Interviewer: A tryptophan on one of the target's helices sits against several side chains of our nanobody. The target is a bacterial polymerase nucleotidyl transferase domain-containing protein, with this sequence: MSSVVVKSADRERIARAVRDYVARLRAEHPEVRRVLWFGSWVTGQARPGSDVDLCVIVASSDKPRRERMVEYLPVGFPVGVDLFVYTEEEWERLKHEAPTWYAVIESGIEVWGDTPEG

The starting nanobody is: EVQLVESGGGLVKPGGSLRLSCAASGFTISTRVLFWFRQAPGKEREFVSAIGIRGSTHYADSVKGRFTISRDNAKNSLYLQMNSLRAEDTAVYYCVTDNVLSSPDVDYWGQGTLVTVSS

Co-folded model of the target and the binder:
């Protein structure tokens, strides 16, 4: 299988979309503590149209993990998004219960949402 | 009743291949993040692979390039294709949803399916 290297302009377009989404997410959801961008776009393995992988860590949630994605999923994102949503307590337990999965996510890029600050 | 049942394990020689299946009943997998984990005798459970709701895949370094996770939402099933098997892949393999991870509870893990890689 040949791989197509994603050009830096394509990565910058996706990175801007991620930052804009995270800025909106944090503004609308004060419970959000961390957002980690991981997966193929971060590792350099992405192809045009590859999904973005984001982990959203929130202070707490009333919902089972499987139902949280809908609450946080972006509208109008330029590619598909796979969300992984954990509470801080769940994230801390994940460090011990599934350390190699934790490491896949934690090695990603922390996204702050680069809201222009005048 | 919500249930995930693993199958497809067996005895295989080094370099061989196996395909594990995981059949879900009582819920639809299409809205779930799904995982394969494994546990070798005397060791803690370790992450093998994950597949996101939209199909993104992730692998432990020890299996990258050899194992392929996939799902078939129409058949409500998860799969793990294991190629170039090694002795260190010997373990009981479990499929789980993300509900089970980081929960402090109890026995949500099924019986798993045993894979033995031996000459």
């Amino acid at each position: 299988m040949s791989s197509v290297v994603v050009k830096s302009a394509d990565r910058e377009r996706i990175a801007r979309a991620v930052r804009d989404y995270v800025a909106r997410l944090r503004a609308e959801h004060p419970e959000v503590r961390r957002v980690l961008w991981f997966g193929s776009w971060v590792t350099g393995q992405a192809r045009p149209g590859s999904d973005v992988d984001l982990c959203v860590i929130v202070a707490s949630s009333d919902k089972p993990r499987r139902e949280r994605m809908v609450e946080y999923l972006p509208v109008g994102f330029p590619v598909g998004v796979d969300l992984f949503v954990y509470t801080e307590e769940e994230w801390e337990r994940l460090k011990h219960e599934a350390p190699t999965w934790y490491a896949v996510i934690e090695s990603g890029i922390e996204v702050w949402g680069d809201t222009p600050e005048g | 009743e919500v249930q995930l049942v693993e199958s497809g394990g067996g005895l295989v020689k080094p370099g061989g291949s196996l395909r594990l299946s995981c059949a879900a009943s009582g819920f639809t997998i299409s809205t779930r993040v799904l995982f394969w984990f494994r546990q070798a005798p005397g060791k803690e459970r370790e992450f093998v692979s994950a597949i996101g709701i939209r199909g993104s895949t992730h692998y432990a370094d020890s299996v990258k390039g050899r194992f392929t996770i996939s799902r078939d939402n129409a058949k409500n099933s998860l799969y793990l294709q294991m190629n170039s098997l090694r002795a260190e892949d010997t373990a009981v393999y479990y499929c789980v949803t993300d509900n089970v991870l980081s929960s402090p509870d109890v026995d949500y893990w099924g019986q798993g399916t045993l894979v033995t890689v031996s000459s």

What surrounds that tryptophan?

Designer: Besides Trp101, the target offers strands carrying Asp53, Asp82 and Phe84, and helices carrying Arg65, Arg66, Glu90, Arg93 and Leu94. All the structures and binding effects here come from computation, not measurement.

Interviewer: Each variant is compared with its parent, the best design so far. In F35M+S103W, binder Phe35 in CDR1 starts against target Trp101, and Ser103 in CDR3 grazes target Arg93. Does this variant bind better?

Designer: No, it is predicted to bind far worse, with no reliable bound arrangement. Losing an aromatic contact or adding bulk to CDR3 could each be responsible.

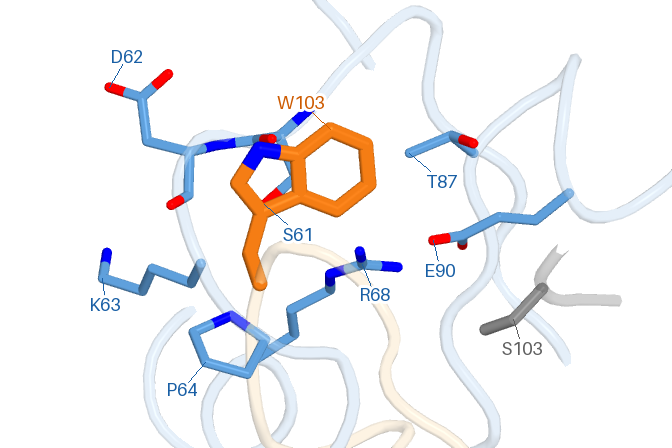
S103W is overlaid on the parent's pose, with the old side chain gray, the new one orange and target residues including Arg68 and Glu90 blue. Only one of the repeated predictions is pictured each time, with dashes for its possible hydrogen bonds; only those that persist from model to model count as bonds in the text.

Interviewer: I only have budget for improvements. G52Y+S103R changes that same serine and binder Gly52 in CDR2, which lightly touches target Asp82 and Phe84. Does it qualify?

Designer: It doesn't; predicted binding falls sharply, and the placement is uncertain. Tyrosine may not fit the glycine's space, and arginine may repel target Arg93.

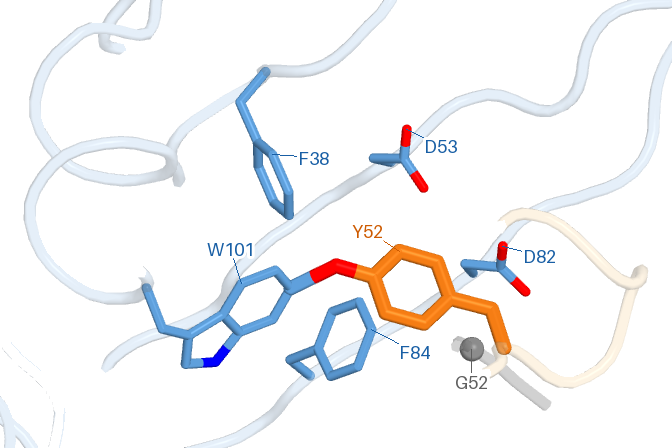
G52Y is shown with target Asp53, Asp82 and Phe84.

Interviewer: Binder Tyr59 and Pro104 just brush target Val104 and Arg93, respectively. Does Y59F+P104L leave affinity intact?

Designer: No, predicted affinity drops. There is no dependable structure for the variant, and such marginal contacts don't explain the loss.

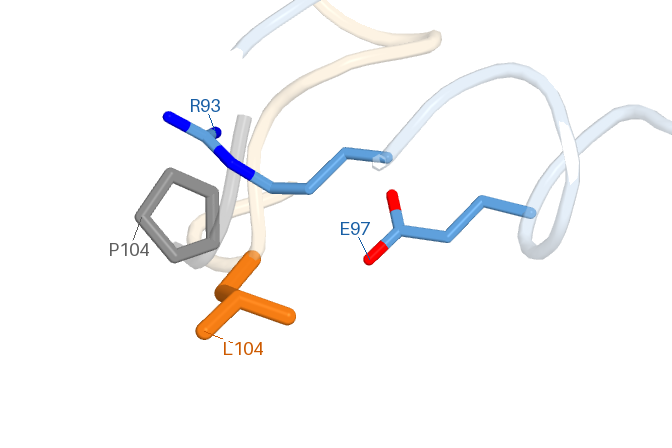
P104L is shown with target Arg93 and Glu97.

Interviewer: H58T+S103D replaces binder Ser103 and His58, which lies against target Phe38 and Trp101 and hydrogen-bonds to Asp53. Is that a better or a worse binder?

Designer: A worse one, by prediction, with no clear binding position. Threonine is probably too short to cover the histidine's contacts, though the pair doesn't isolate that effect.

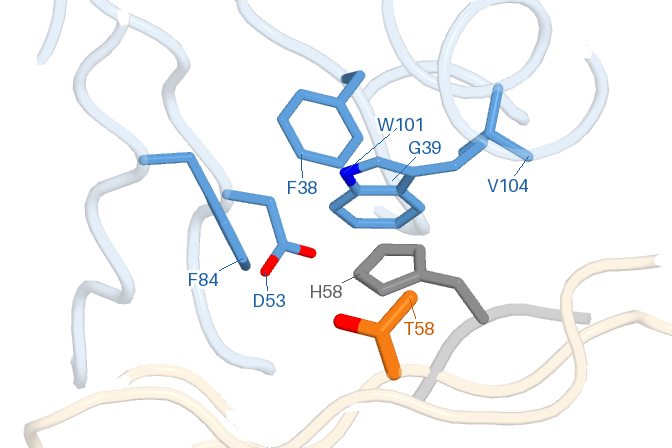
H58T is shown with target Phe38, Asp53 and Trp101.

Interviewer: Binder Ser102 nestles against target Glu90, Arg93 and Leu94, with a hydrogen bond to Arg65 and a backbone one to Arg93. Does replacing it and its neighbor, in S102W+S103W, improve binding?

Designer: No, computed binding is much worse, and the new contacts are unclear. Two adjacent indole rings may be too bulky against this helix.

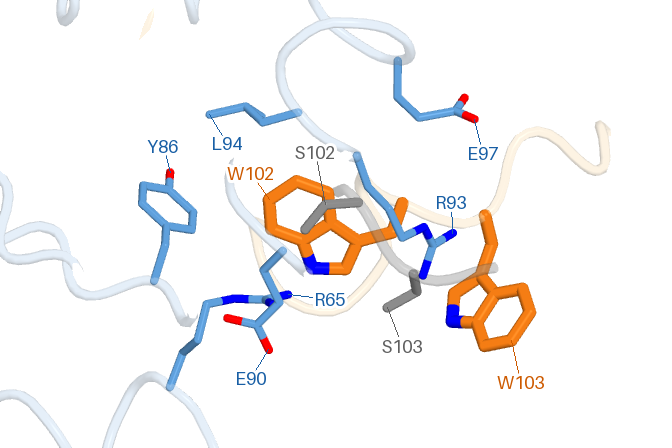
S102W+S103W is shown with target Arg65, Glu90, Arg93 and Leu94.

Interviewer: R32Y+P104E changes binder Arg32, which rests against the similarly charged target Arg66, and the proline grazing target Arg93. Does it earn a place in the budget?

Designer: It doesn't; predicted binding goes far down, without a trustworthy pose. Removing charge repulsion ought to help, so I suspect the loss of proline, whose ring restrains the backbone.

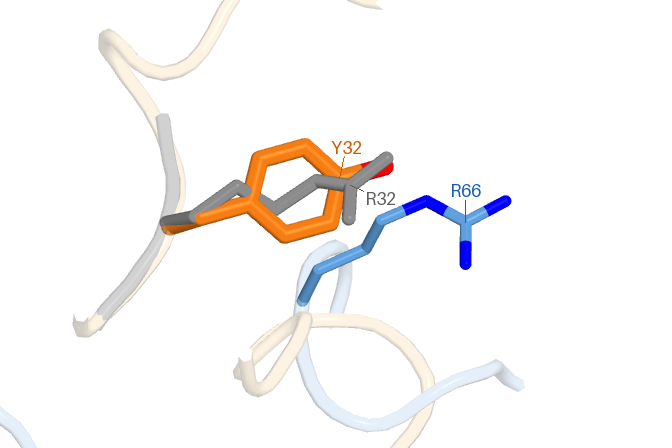
R32Y is overlaid on the parent's pose beside target Arg66.

Interviewer: Binder Ser56 hydrogen-bonds to target Asp53 and Asp82. Binder Leu101 touches target Leu94 and makes a backbone hydrogen bond with Arg65. Does affinity survive S56R+L101W?

Designer: No, modelled affinity drops steeply, and no convincing complex forms. Arginine complements the aspartates' charge but may not fit where serine does. The tryptophan could also crowd its neighbors.

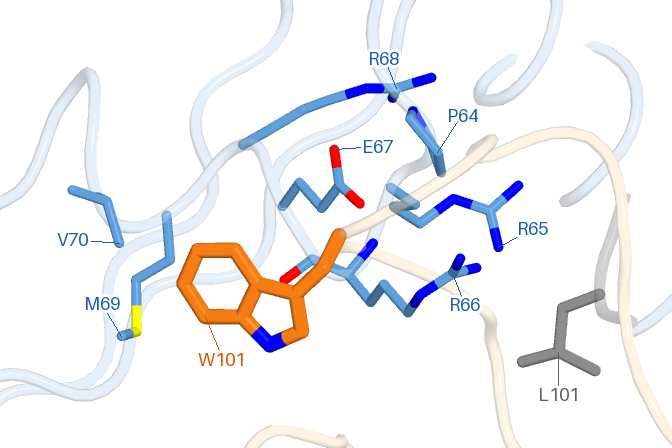
L101W is overlaid on the parent's pose near target Arg65, Arg66 and Met69.

Interviewer: G52N+P104W returns to the binder glycine by target Asp82 and Phe84, and the proline by target Arg93. Better binder or worse?

Designer: Far worse in the prediction, with its position unresolved. Glycine and proline both have unusual backbone preferences, so either substitution might distort its loop.

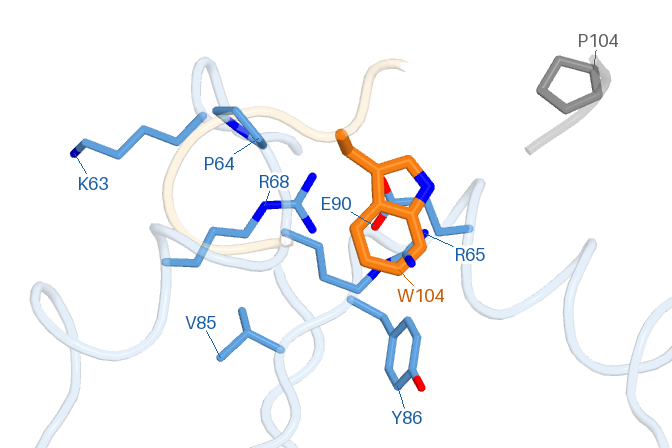
P104W is overlaid on the parent's pose near target Arg65, Tyr86 and Glu90.

Interviewer: S56A+S102Y replaces the binder serines that hydrogen-bond to the target's two aspartates and to its Arg65. Is binding stronger?

Designer: No, it is expected to be far weaker, and I can't assign new contacts. Alanine lacks the hydroxyl that suits the aspartates, while tyrosine may crowd the helix.

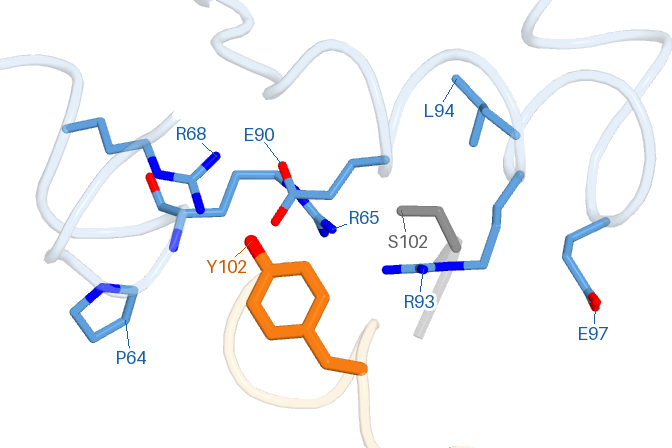
S102Y is overlaid on the parent's pose near target Arg65, Glu90 and Arg93.

Interviewer: R32Y+S103D changes the binder arginine against target Arg66 and the serine skimming target Arg93. Does it qualify as an improvement?

Designer: It qualifies; predicted binding goes up, and this becomes the parent. Binder Tyr32 and Asp103 only graze those respective arginines. The gain is plausibly electrostatic, since one repulsion disappears and a negative charge arrives near a positive one. Neither substitution can take sole credit, but the result casts more suspicion on P104E in the earlier pairing with R32Y.

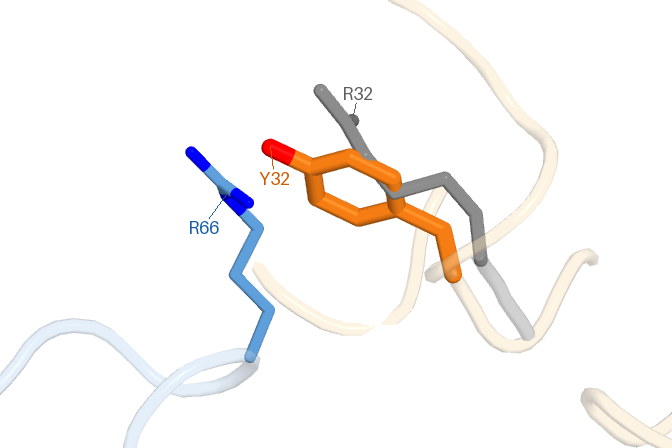
R32Y is shown with target Arg66.

Interviewer: In this parent, binder Arg54 lies along target Gly80, Val81 and Asp82, with a backbone hydrogen bond to the last. Binder Ser102 still contacts target Arg65, Glu90 and Arg93. Does R54S+S102P preserve affinity?

Designer: No, computed affinity drops. Binder Ser54 keeps the backbone bond, touches target Asp51 and bonds to the Val81 backbone, while binder Pro102 meets target Glu97 instead of the serine's partners. Nearby contacts shift, and binder Gly55 loses its backbone bond to target Asp82. The lost hydrogen bonds may outweigh the gains.

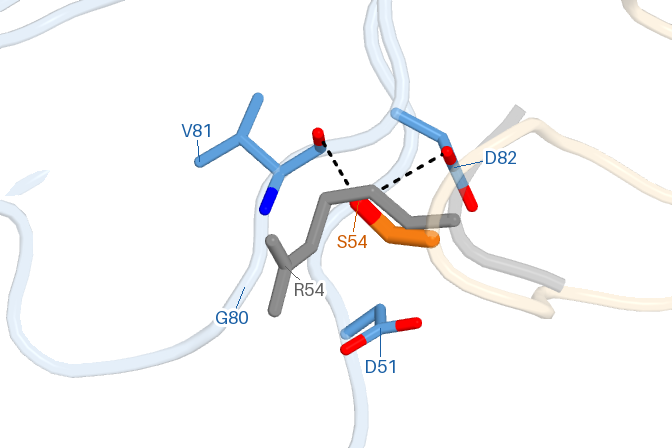
R54S is shown with target Asp51, Gly80, Val81 and Asp82.

Interviewer: R54N+S56H changes that same arginine and the binder serine bridging target Asp53 and Asp82. Which way does binding go?

Designer: It is predicted to get much worse, with no credible pose. Changing two residues along the target strand may disrupt the hydrogen bonds holding CDR2 there.

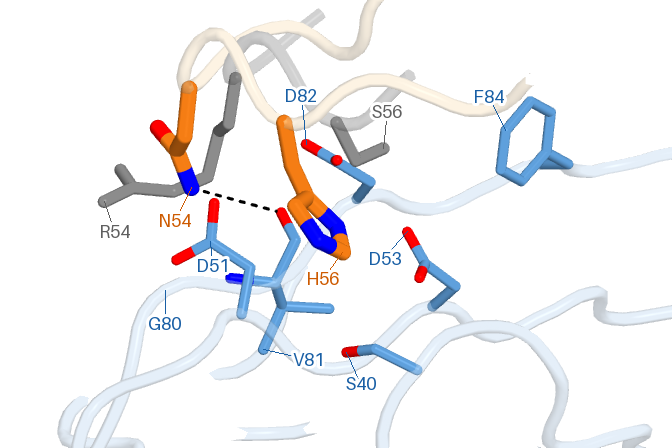
R54N+S56H is shown with target Asp53, Val81 and Asp82.

Interviewer: Binder Gly55 makes a backbone hydrogen bond with target Asp82, and binder Leu101 rests on target Leu94. Does the nanobody bind better with G55N+L101F?

Designer: Yes, it is predicted to bind better, and both substitutions carry into the new parent. Binder Asn55 keeps the backbone bond, and Phe101 reaches target Tyr86, Leu94, Ala98 and Trp101. Binder Ser102 also gains a hydrogen bond to target Glu90. Fuller coverage of that hydrophobic patch is the likely reason, though the asparagine may contribute.

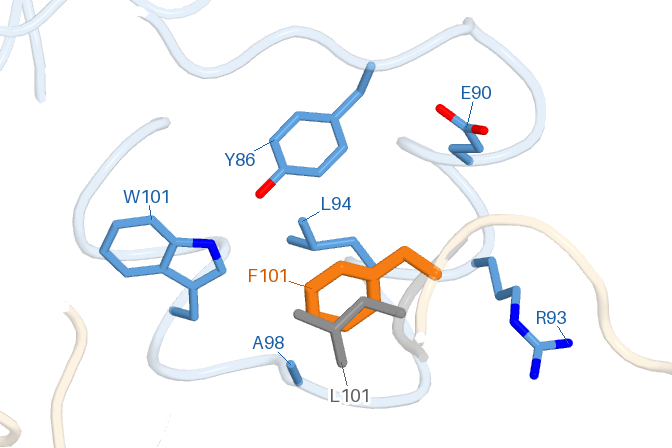
L101F is shown with target Tyr86, Leu94, Ala98 and Trp101.

Interviewer: Binder Tyr32 scarcely reaches target Arg66, and binder Pro104 now sits against target Arg93. Does Y32W+P104Y make the budget?

Designer: It doesn't; modelled binding falls a long way. Yet binder Trp32 leans on target Arg66, and binder Tyr104 meets target Arg93 and Glu97. Those contacts don't explain the drop; losing proline's restraint on the loop might.

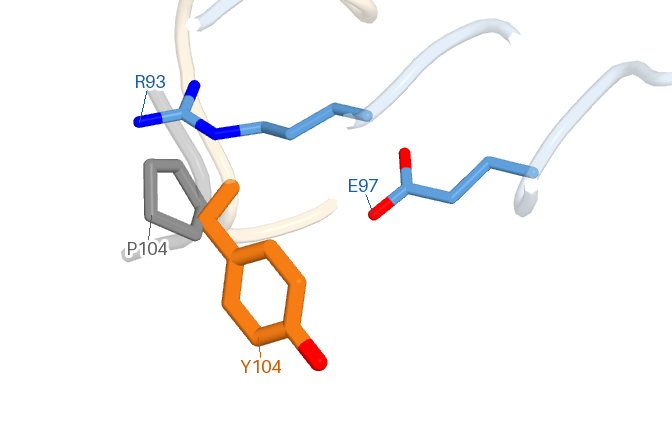
P104Y is shown with target Arg93 and Glu97.

Interviewer: G52L+P104A replaces that proline and the binder glycine bordering target Asp82 and Phe84. Does affinity hold?

Designer: No, predicted affinity plunges, leaving no reliable placement. Leucine may crowd the target's strands, as tyrosine and asparagine might, although each comes with a second substitution.

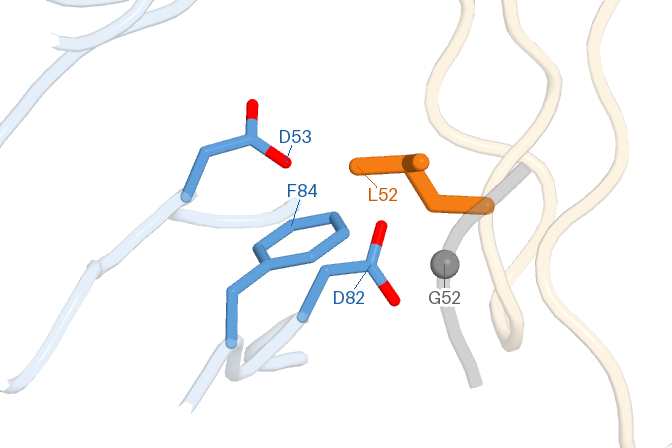
G52L is shown with target Asp53, Asp82 and Phe84.

Interviewer: Y32P+N55D changes the binder tyrosine near target Arg66 and the asparagine with a backbone bond to target Asp82. Does that make a better or a worse binder?

Designer: A far worse one, as modelled. Binder Pro32 has no lasting contact, and Asp55 loses the bond, only brushing target Asp82. CDR3 also loses packing on target Trp101 and Arg93 and its hydrogen bond to Glu90. The aspartates may repel each other, and proline may distort CDR1.

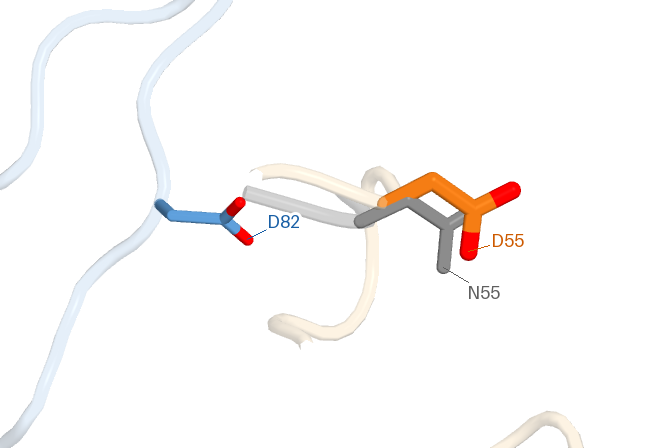
N55D is shown with target Asp82.

Interviewer: Binder Arg54 lies against target Val81 and Asp82, while binder His58 contacts target Phe38, Asp53 and Trp101. Is binding better with R54H+H58E?

Designer: No, the prediction is far worse. Binder His54 hydrogen-bonds to the backbone of target Val81 and keeps the backbone bond with Asp82, but binder Asn55 loses its own. Binder Glu58 still touches both aromatic rings, yet puts a negative charge beside target Asp53, where histidine offers a hydrogen bond. That repulsion is a likely cost, despite binder Phe47 gaining contacts with target Thr100 and Val104.

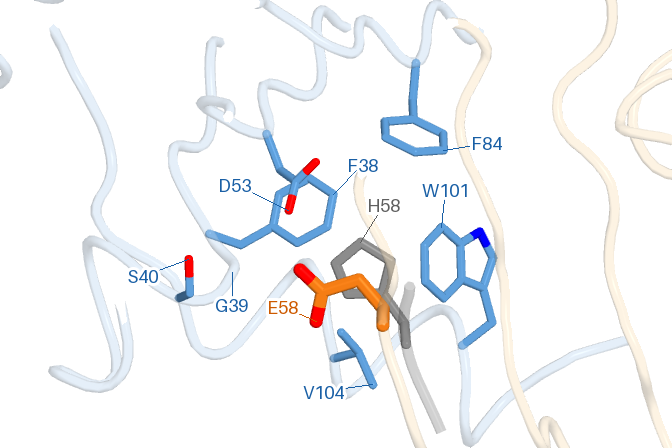
H58E is shown with target Phe38, Asp53 and Trp101.

Interviewer: Binder Asp103 grazes target Arg93, and binder Pro104 rests on it. Does D103S+P104E qualify for the budget?

Designer: It doesn't; computed binding drops heavily, and the bound arrangement is uncertain. Net charge is unchanged, which suggests that the charge's position, the proline's shape or both matter.

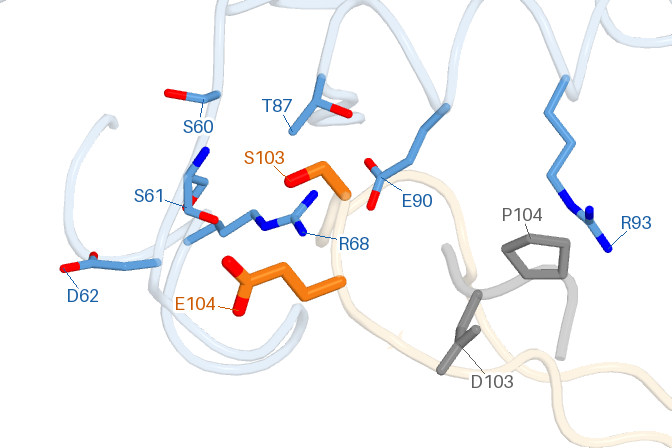
D103S+P104E is overlaid on the parent's pose near target Arg68, Glu90 and Arg93.

Interviewer: Which design ranks highest overall?

Designer: The one carrying R32Y+G55N+L101F+S103D. It is predicted to bind far better than the start, with moderate confidence in the modelled interface. Its sequence is: EVQLVESGGGLVKPGGSLRLSCAASGFTISTYVLFWFRQAPGKEREFVSAIGIRNSTHYADSVKGRFTISRDNAKNSLYLQMNSLRAEDTAVYYCVTDNVFSDPDVDYWGQGTLVTVSS

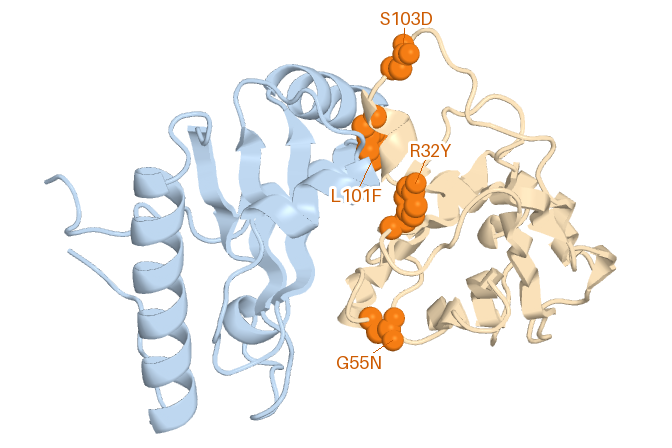
The whole complex shows the target in pale blue and the binder in pale orange, with the side chains of R32Y+G55N+L101F+S103D as orange spheres.

Interviewer: What does this target want from a binder?

Designer: The predictions favor a hydrophobic surround for target Trp101, supplied by binder Phe35, Phe47, Ala50 and Phe101. Binder Val33, Phe37 and Ile53 extend that coverage to target Phe84, Ala98 and Met69, respectively.

At target Asp53 and Asp82, they favor hydrogen bonds from CDR2: backbone bonds along binder positions 53 to 56, a small hydroxyl side chain at 56 and histidine at 58. Near the target's arginines, they favor binder Tyr32 together with Asp103, alongside a compact Ser102 bonding to target Glu90 and Pro104 against target Arg93.

Because the substitutions all come in pairs, preferences at single positions remain inferences. With that limit, the predictions favor keeping binder Gly52, Arg54 and Pro104, avoiding acidic side chains at 55 and 58, and avoiding bulky ones at 56, 102 and 103.